# Antibody Fv against bacterial VapC: side chains at a helical site

This site mixes greasy and charged surface at close quarters. L13, I57, L60 and F61 of the target offer nonpolar packing, while E14, R15, R50, E53, R56 and D64 sit among them. A binder has to fill the nonpolar patches without burying a charge badly or setting like charges together.

The target is Ribonuclease VapC, the toxin half of a bacterial toxin–antitoxin pair. The binder is an antibody Fv, numbered sequentially along each chain. Structures and binding outcomes alike are computed, by scoring interfaces that a model generates; nothing here is measured.

Target: MIVIDSSAVVAILEREDDSALYARVIQDADDLTMSAVNAHECAVVLRRRRGPEGERILWLFLTDNGVQILPFDEEQARRASEAFGKYGKGIDAKARLNLADCAAYALAKSLSAPLLFKGDDFIHTDIEVAAR

Starting design, heavy chain then light chain: VH: DVQLQESGPSLVKPSQTLSLTCSVTGDSVKSGSWSWIRKFPGNRLEYMGYVDKDGNPYYNPSLKSRISITRDTSKNQYYLDLNSVTTEDTATYYCANNSGEYWGQGTLVTVSA VL: DIVLTQSPATLSVTPGNSVSLSCRASQSVFIGLHWYQQKSHESPRLLIKFASMSISGIPSRFSGSGSGTDFTLSINSVETEDFGMYFCQQVWIEHLTFGGGTKLEIK

A model of the two together, with the target as the first chain:
């Protein structure tokens, strides 16, 4: 079970420098999950950069890789709010989690699962990092 | 273990309707998107269309009013109907899931008098 | 329609050598390109999805690269079981299209 942050998906689709590492983790994982908040964030990013076809390719990518999109309900919202209070942008100078990062964090903690992400924001939290 | 299998006639006369069935096991037809693809003599592949998880079809414009792709979720099957066939419709017909990861074995359909 | 032009049409290779197969799109398809292998009397087999993503169970000697209009399938150290047809497919727009294929044959 691995939870995927938007940053990893965007890195793969936009061919960022280390995108192959994230793609390998996705290929090798037994179960892949993503918060609906992060899926929506990806869709907006791809639609803005690539138009309606970019949004379509995002949904195709998530479906074809077997990514289960999980709902962002009240329990998730409360966990994400608590995460923001600890690690949020404007609260913690090192972690600096934004709204969508807190959703990914909340899902990973609730599933006791490692998080796949790009960048430095989550390394300053207590989240388990998906092996690369 | 998703498996797809085509069934239907191997010989169809010109002007008739070609009707094929794809039987799906190991996954639900209701939860996925399912395609028909054909390969002509000479190794040319043509994407014919698909039916999505809501039961809505998409068709190759070159096949326009001749093609129908439908499904029966209670039988876990989906179907191809190609009307008014000619000898140019002679091909091997494949069913596949939309991602292209699972394909049927293919069925050769010959259109001749 | 998005036209995919594969080259060469036929590629003769001695087993053990490496090859690259080209697929060129008539307009950008971003990373929406898949590669398939089809051997005689078999169904197509998905090798690479989204230009460069590997498929479980496919030998690591197969790799894909490119985005936009120019795409390459590379086969490192070709084996005798690799001979057959190779097709690219664009999935960028819903009117999906295949390339004309490259036949890989023993030299």
């Amino acid at each position: 079970m691995i939870v995927i942050d938007s940053s990893a998906v965007v890195a793969i689709l936009e061919r960022e420098d280390d995108s192959a590492l994230y793609a390998r983790v996705i290929q090798d994982a037994d179960d892949l999950t993503m918060s609906a908040v992060n899926a929506h964030e990806c869709a907006v990013v791809l639609r803005r950069r690539r138009g309606p076809e970019g949004e379509r390719i995002l949904w195709l990518f998530l479906t074809d890789n077997g990514v289960q999109i999980l709902p962002f309900d009240e329990e998730q919202a409360r966990r994400a709010s608590e995460a923001f209070g600890k690690y949020g942008k404007g609260i913690d100078a090192k972690a600096r989690l934004n709204l969508a990062d807190c959703a990914a964090y909340a899902l990973a903690k609730s599933l006791s699962a490692p998080l796949l992400f790009k960048g430095d924001d989550f390394i300053h939290t207590d989240i388990e990092v998906a092996a690369r | 273990d998703v498996q797809l299998q085509e069934s239907g006639p191997s010989l169809v006369k010109p002007s008739q309707t070609l009707s094929l069935t794809c039987s799906v096991t190991g996954d639900s037809v209701k939860s996925g998107s399912w395609s028909w693809i054909r390969k002509f003599p000479g190794n040319r592949l043509e994407y014919m269309g698909y039916v999505d998880k809501d039961g809505n079809p998409y068709y190759n414009p070159s096949l326009k009013s001749r093609i129908s792709i439908t499904r029966d979720t209670s039988k876990n099957q989906y179907y191809l109907d190609l009307n008014s066939v000619t000898t140019e419709d002679t091909a091997t017909y494949y069913c596949a899931n939309n991602s292209g990861e699972y394909w049927g074995q293919g069925t050769l359909v010959t259109v001749s008098a | 329609d998005i036209v995919l032009t594969q080259s060469p049409a036929t590629l003769s290779v001695t087993p053990g050598n490496s090859v690259s197969l080209s697929c060129r799109a008539s307009q950008s398809v971003f990373i929406g390109l898949h590669w398939y292998q089809q051997k005689s009397h078999e169904s197509p087999r998905l090798l690479i999805k989204f230009a460069s993503m590997s498929i479980s169970g496919i030998p690591s000697r197969f790799s894909g690269s490119g985005s936009g209009t120019d795409f390459t399938l590379s086969i490192n150290s070709v084996e005798t079981e690799d001979f057959g047809m190779y097709f690219c497919q664009q999935v960028w727009i819903e009117h999906l299209t295949f390339g004309g294929g490259t036949k890989l044959e023993i030299k």

In the starting model the light chain does most of the work. Its F30, F50 and W92 pack against the target's helices, and its K49, S52, S54 and E94 make polar contacts around them. The heavy chain contributes mainly S99, against target D64. Each trial below changes the running best.

## Light chain: F to S at 30, F to L at 50, W to E at 92

Light-chain F30 packs on target L13, R50 and I57. F50 packs on I57, L60, F61 and D64, with a backbone H-bond to R15. W92 packs on E53, G54 and I57, and its backbone bonds to R56.

Predicted binding affinity following the three replacements turns out far lower, and the running best stays. The model cannot place the variant reliably, so no new contacts can be read. Losing three aromatic side chains at once is a likely reason, though their shares can't be separated.

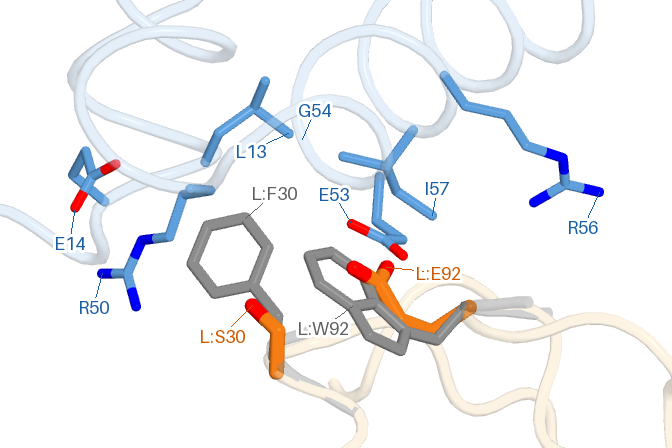
Light-chain W92E and F30S, laid onto the earlier design's pose, with the old side chains gray, the new ones orange and target residues L13, E14, R50, E53, G54, R56 and I57 blue. In every panel, a dashed line is a polar contact in that particular model; only those that persist from model to model count as bonds in the text.

## Heavy chain: Y to I at 58; light chain: V to L at 91

Heavy-chain Y58 has no steady contact with the target. Light-chain V91 packs on target L60 and makes a backbone H-bond to R56.

The double variant shows improved predicted binding to the target, and becomes the running best. I58 still touches nothing steadily. L91 keeps the backbone bond to R56 and now packs on I57 instead of L60. The larger nonpolar side chain may suit this patch better, but the trial does not isolate it.

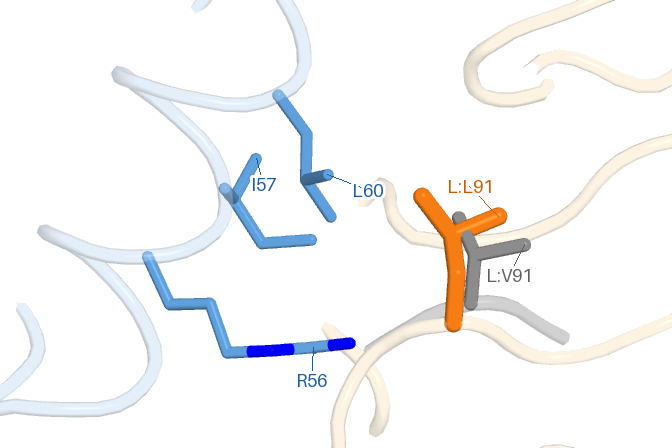
Light-chain V91L beside target residues R56, I57 and L60.

## Light chain: I to S at 93

Light-chain I93 only grazes target E53 and R56, two charged residues.

Scored: I to S at position 93. Predicted verdict: gain, and the replacement is carried forward. S93 now makes a backbone H-bond to R56. A small polar residue probably sits more easily than isoleucine in such charged surroundings.

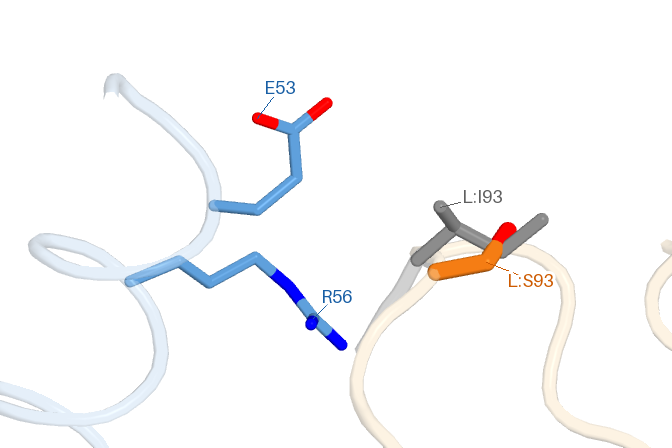
Light-chain I93S beside target residues E53 and R56.

## Light chain: E to Q at 94

In the running best, light-chain E94 packs on target R56; the salt bridge it made in the starting model is no longer seen.

With Q at position 94, the overall complex seems about as tightly bound, by prediction, and the running best stays. Q94 packs on R56 as E94 did. With no salt bridge to lose, giving up the charge may cost little.

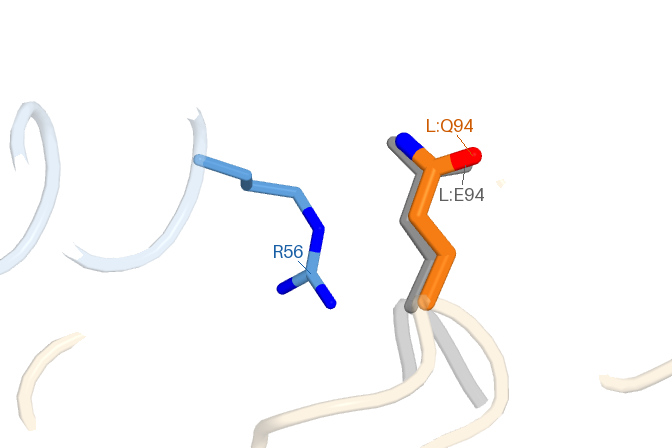
Light-chain E94Q beside target residue R56.

## Light chain: I to V at 55

Light-chain I55 has no steady contact with the target.

I to V at position 55 is expected to leave binding about as it is, so the running best stays. V55 makes no steady contact either, which fits a small nonpolar exchange away from the working interface.

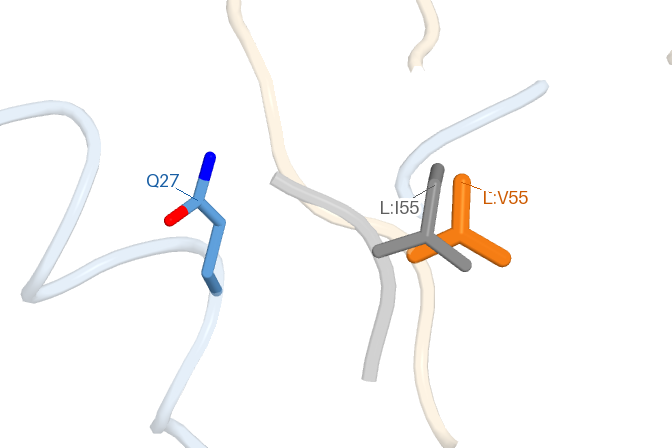
Light-chain I55V, with target residue Q27 drawn.

## Heavy chain: S to R at 99; light chain: F to D at 30, I to E at 31

Heavy-chain S99 packs on target D64. Light-chain F30 packs on L13, L46, R50 and I57, and its neighbor I31 on L13, R15 and I57.

Predicted binding affinity following this triple replacement turns out far lower, and the running best stays. No trustworthy placement emerges. Two acidic side chains in place of nonpolar ones facing L13 and I57 are a plausible cause, but the effect of R99 can't be told apart from theirs.

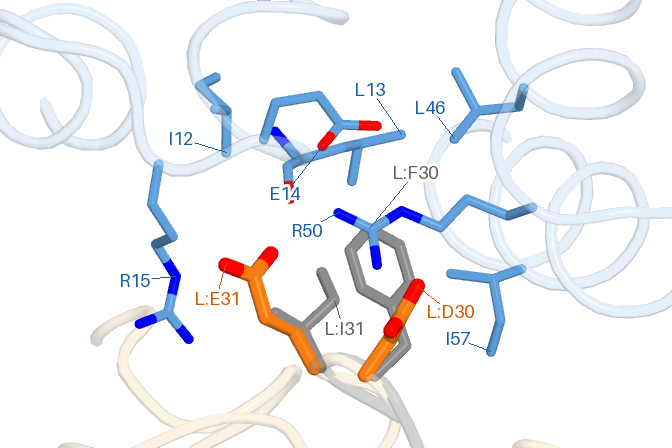
Light-chain F30D and I31E, laid onto the earlier design's pose, with target residues I12, L13, E14, R15, L46, R50 and I57.

## Heavy chain: S to D at 99

The same heavy-chain S99, packed on target D64, is now replaced alone.

The S to D variant at position 99 shows reduced predicted binding to the target, and the running best stays. D99 still packs on D64, but now brings a second negative charge close to it. Repulsion between the two is the likely reason.

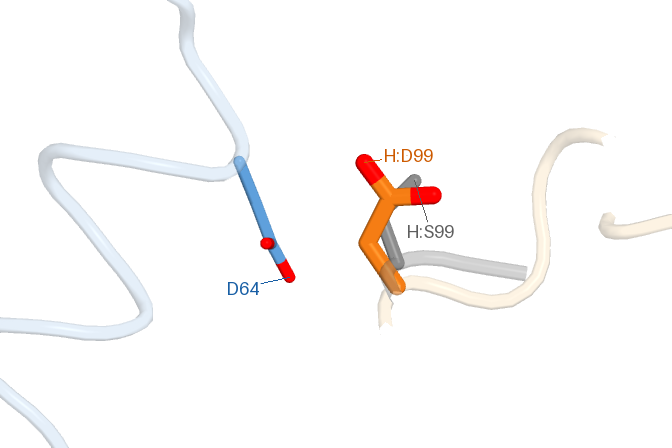
Heavy-chain S99D beside target residue D64.

## Heavy chain: S to P at 99; light chain: K to E at 49

Heavy-chain S99 packs on target D64, and light-chain K49 makes an H-bond to N65 next door.

Scored: P at heavy-chain 99 with E at light-chain 49. Predicted verdict: a large loss, and the running best stays. The model settles on no dependable pose. Turning a positive side chain negative near D64 may contribute, but the proline could matter as much.

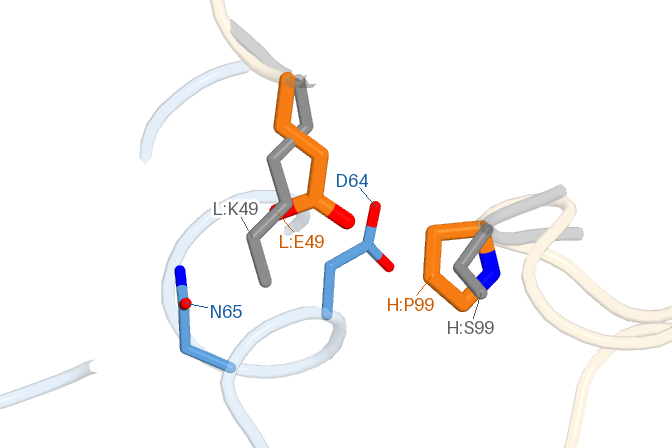
Light-chain K49E and heavy-chain S99P, laid onto the earlier design's pose, with target residues D64 and N65.

## Heavy chain: N to T at 98; light chain: F to M at 50

Heavy-chain N98 makes only slight contact with target L60. Light-chain F50 packs on L60, F61 and D64.

With T at heavy-chain 98 and M at light-chain 50, the overall complex seems far more loosely bound, by prediction, and the running best stays. The interface can't be modelled with confidence. Methionine is nonpolar but lacks the aromatic ring, a possible reason that the paired edit leaves unproven.

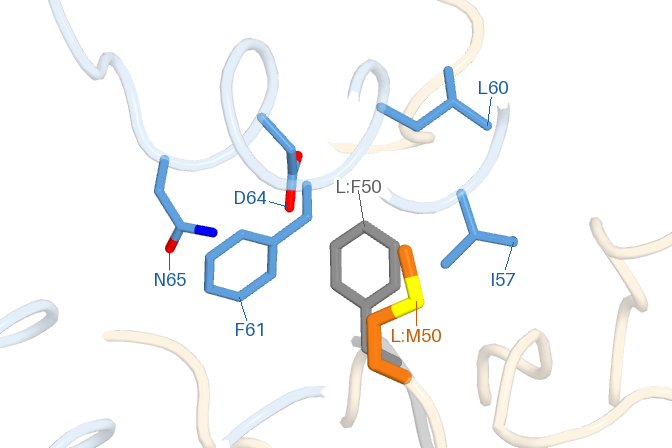
Light-chain F50M, with target residues I57, L60, F61, D64 and N65.

## Light chain: F to Y at 50, S to R at 56, L to Y at 96

Light-chain F50 packs on target L60, F61 and D64. S56 has no steady contact, and L96 just brushes R56 of the target.

The three replacements together are expected to improve binding, and they become part of the running best. Y50 keeps all of F50's packing and adds H-bonds to D64 and to the backbone of L60 and F61. Light-chain R56 bonds to the backbone of target Q27, while Y96 lightly touches target R56 and L60. Y50 probably helps by keeping the ring and adding a polar group, though the gain belongs to the set.

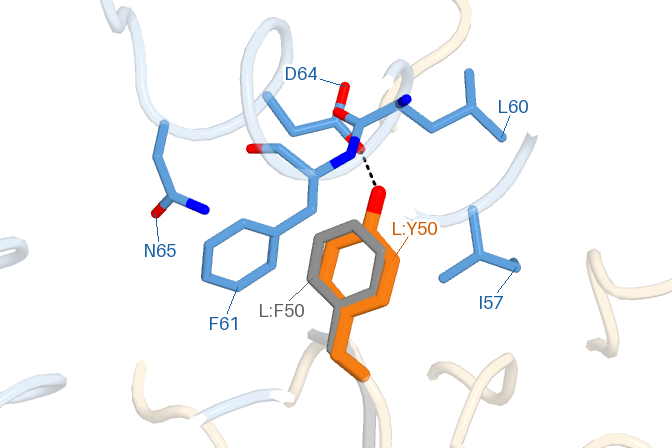
Light-chain F50Y, with target residues I57, L60, F61, D64 and N65.

## Light chain: K to D at 49, S to D at 54, L to V at 91

Light-chain K49 makes an H-bond to target N65, and S54 one to Q27. L91 packs on I57, with a backbone H-bond to R56.

Predicted binding affinity following these replacements turns out far lower, and the running best stays. Again the variant has no reliable pose. Exchanging K49's positive charge for a negative one near D64 may be part of the cost, but the three edits are not separated.

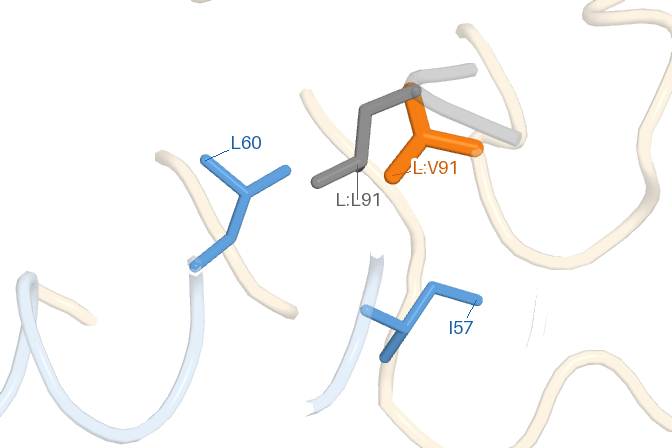
Light-chain L91V, with target residues I57 and L60.

## Light chain: F to Y at 30, S to R at 52, S to I at 54

Light-chain F30 packs on target L13, L46, R50 and I57. S52 makes an H-bond to R15, and S54 one to Q27.

The triple variant shows reduced predicted binding to the target, and the running best stays. Y30 gains H-bonds to E14 and to the backbone of L13 but no longer packs on I57. R52 bonds to S19 and packs on R15, and I54 holds Q27 through its backbone. Like charges at R52 and target R15 are one likely cost.

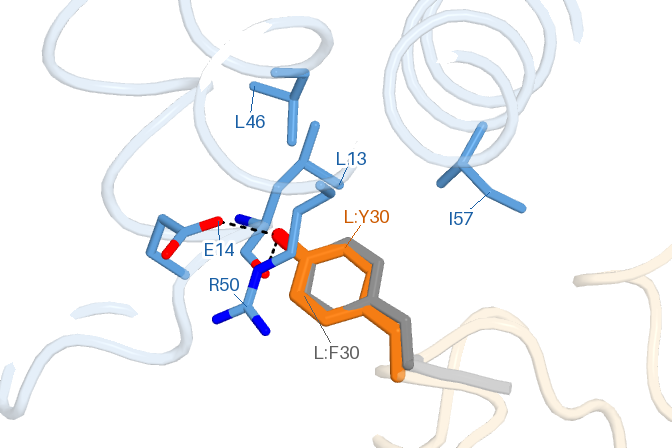
Light-chain F30Y, with target residues L13, E14, L46, R50 and I57.

## Light chain: I to Y at 31, Y to Q at 96

Light-chain I31 packs on target R15, and Y96 lightly touches R56 and L60.

Scored: Y at 31 with Q at 96. Predicted verdict: loss, and the running best stays. Y31 packs on L13, R50 and I57 and bonds to the backbone of G54, while Q96 touches nothing steadily. Elsewhere, Y50 gains packing on L13 and I57 but loses its bond to the backbone of L60, and F30 loses L13 and L46. The larger Y31 may be taking space that F30 used.

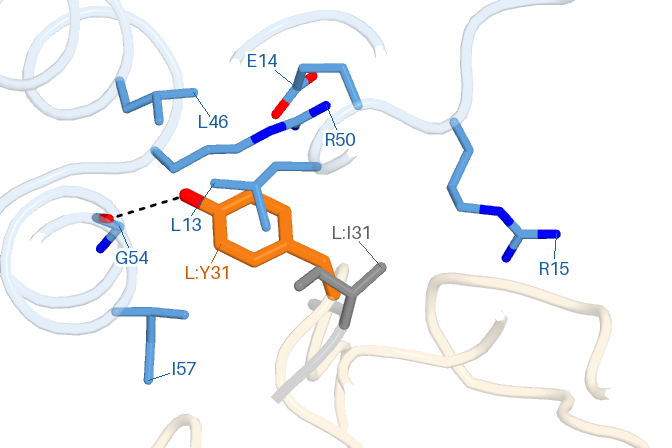
Light-chain I31Y, with target residues L13, E14, R15, L46, R50, G54 and I57.

## Light chain: F to D at 30, G to V at 32

Light-chain F30 packs on target L13, L46, R50 and I57, while G32 barely reaches I57.

With D at 30 and V at 32, the overall complex seems far more loosely bound, by prediction, and the running best stays. D30 forms a salt bridge with R50, and V32 packs on I57. However, Y50 loses its packing on L60 and its bond to that residue's backbone, and light-chain G66 loses a backbone H-bond to R15. The new salt bridge apparently doesn't repay the lost nonpolar packing.

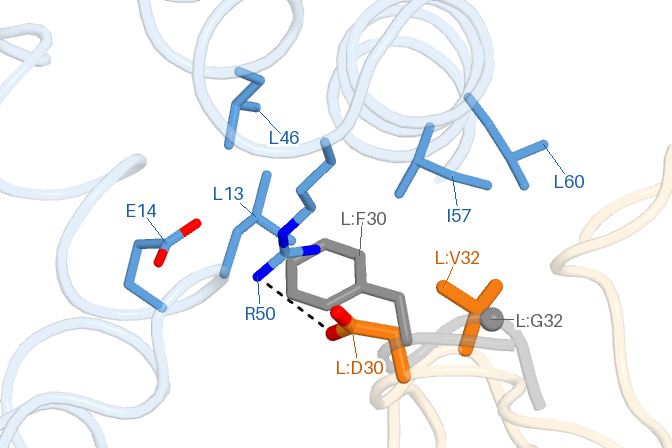
Light-chain F30D and G32V, with target residues L13, E14, L46, R50, I57 and L60.

## Light chain: S to K at 54

Light-chain S54 makes an H-bond to target Q27.

S to K at position 54 is expected to leave binding about as it is, so the running best stays. K54 still bonds to Q27, now through its backbone. Keeping that partner may explain the small effect.

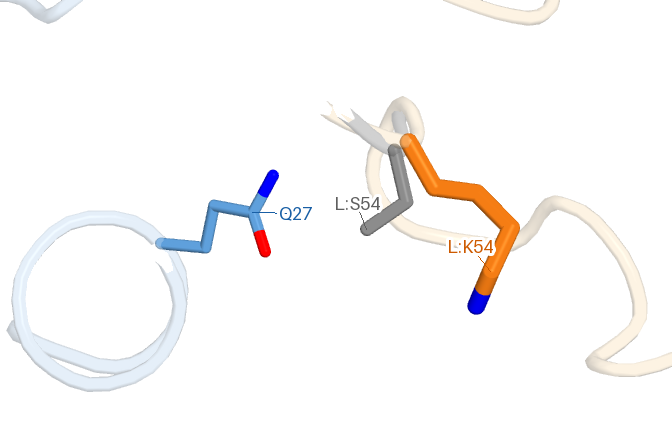
Light-chain S54K beside target residue Q27.

## Light chain: H to F at 34, W to Y at 92

Light-chain H34 makes only marginal contact with target D64. W92 packs on E53, G54 and I57, with a backbone H-bond to R56.

Predicted binding affinity following the two replacements turns out lower, and the running best stays. F34 touches D64 as lightly as H34 did. Y92 keeps E53 and the backbone bond but loses G54 and I57. S93 regains a backbone H-bond to R56, while Y50 no longer packs on L60. Tyrosine's smaller ring system may cover this patch less well.

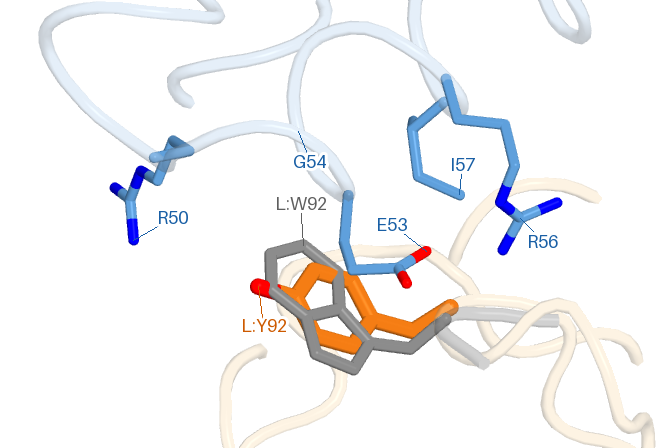
Light-chain W92Y, with target residues R50, E53, G54, R56 and I57.

## The overall best

The best design is the one carrying heavy-chain I58 and light-chain Y50, R56, L91, S93 and Y96. It is predicted to bind far better than the starting design, with a confidently modelled interface.

Final design, heavy chain then light chain: VH: DVQLQESGPSLVKPSQTLSLTCSVTGDSVKSGSWSWIRKFPGNRLEYMGYVDKDGNPIYNPSLKSRISITRDTSKNQYYLDLNSVTTEDTATYYCANNSGEYWGQGTLVTVSA VL: DIVLTQSPATLSVTPGNSVSLSCRASQSVFIGLHWYQQKSHESPRLLIKYASMSIRGIPSRFSGSGSGTDFTLSINSVETEDFGMYFCQQLWSEHYTFGGGTKLEIK

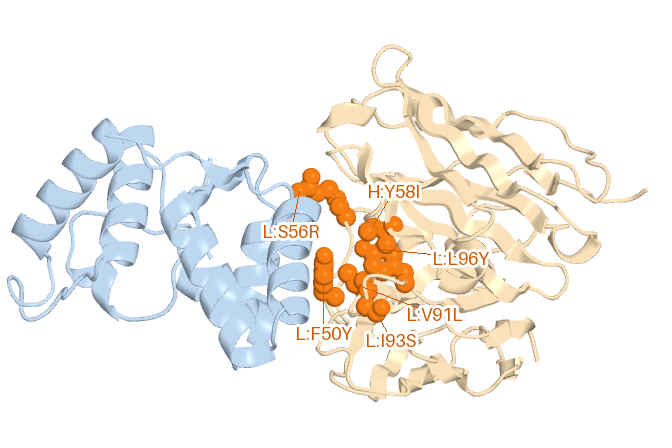
The whole final complex, with the target pale blue, the binder pale orange and the side chains that differ from the start as orange spheres.

## What this target wants from a binder

The predictions favor a light chain that puts large aromatic side chains on the nonpolar patches. Phenylalanine at 30 covers L13, L46 and I57, and every variant that changes it ranks lower, always alongside other edits. Position 50 favors an aromatic ring, best as tyrosine, which also bonds near L60, F61 and D64. Tryptophan at 92 covers G54 and I57 and is worth keeping. Leucine at 91 suits I57, though it was never tested alone.

Around these, polar side chains of the right charge fit best. Serine at 93 has the clearest support, as a gain from a single edit. Lysine at 49 is best kept: both acidic replacements come with large predicted losses, though never alone. Serine at 52 avoids crowding R15 with another positive charge. Position 54 tolerates lysine, and arginine at 56 may help by reaching the backbone of Q27.

The clearest thing to avoid is a negative charge at heavy-chain 99, facing D64. Acidic residues at light-chain 30 and 31, among nonpolar neighbors, also look unwise, and a bulky tyrosine at 31 may disturb F30. Positions 55 and 94 tolerate the conservative changes tried, so they offer little to gain from similar ones.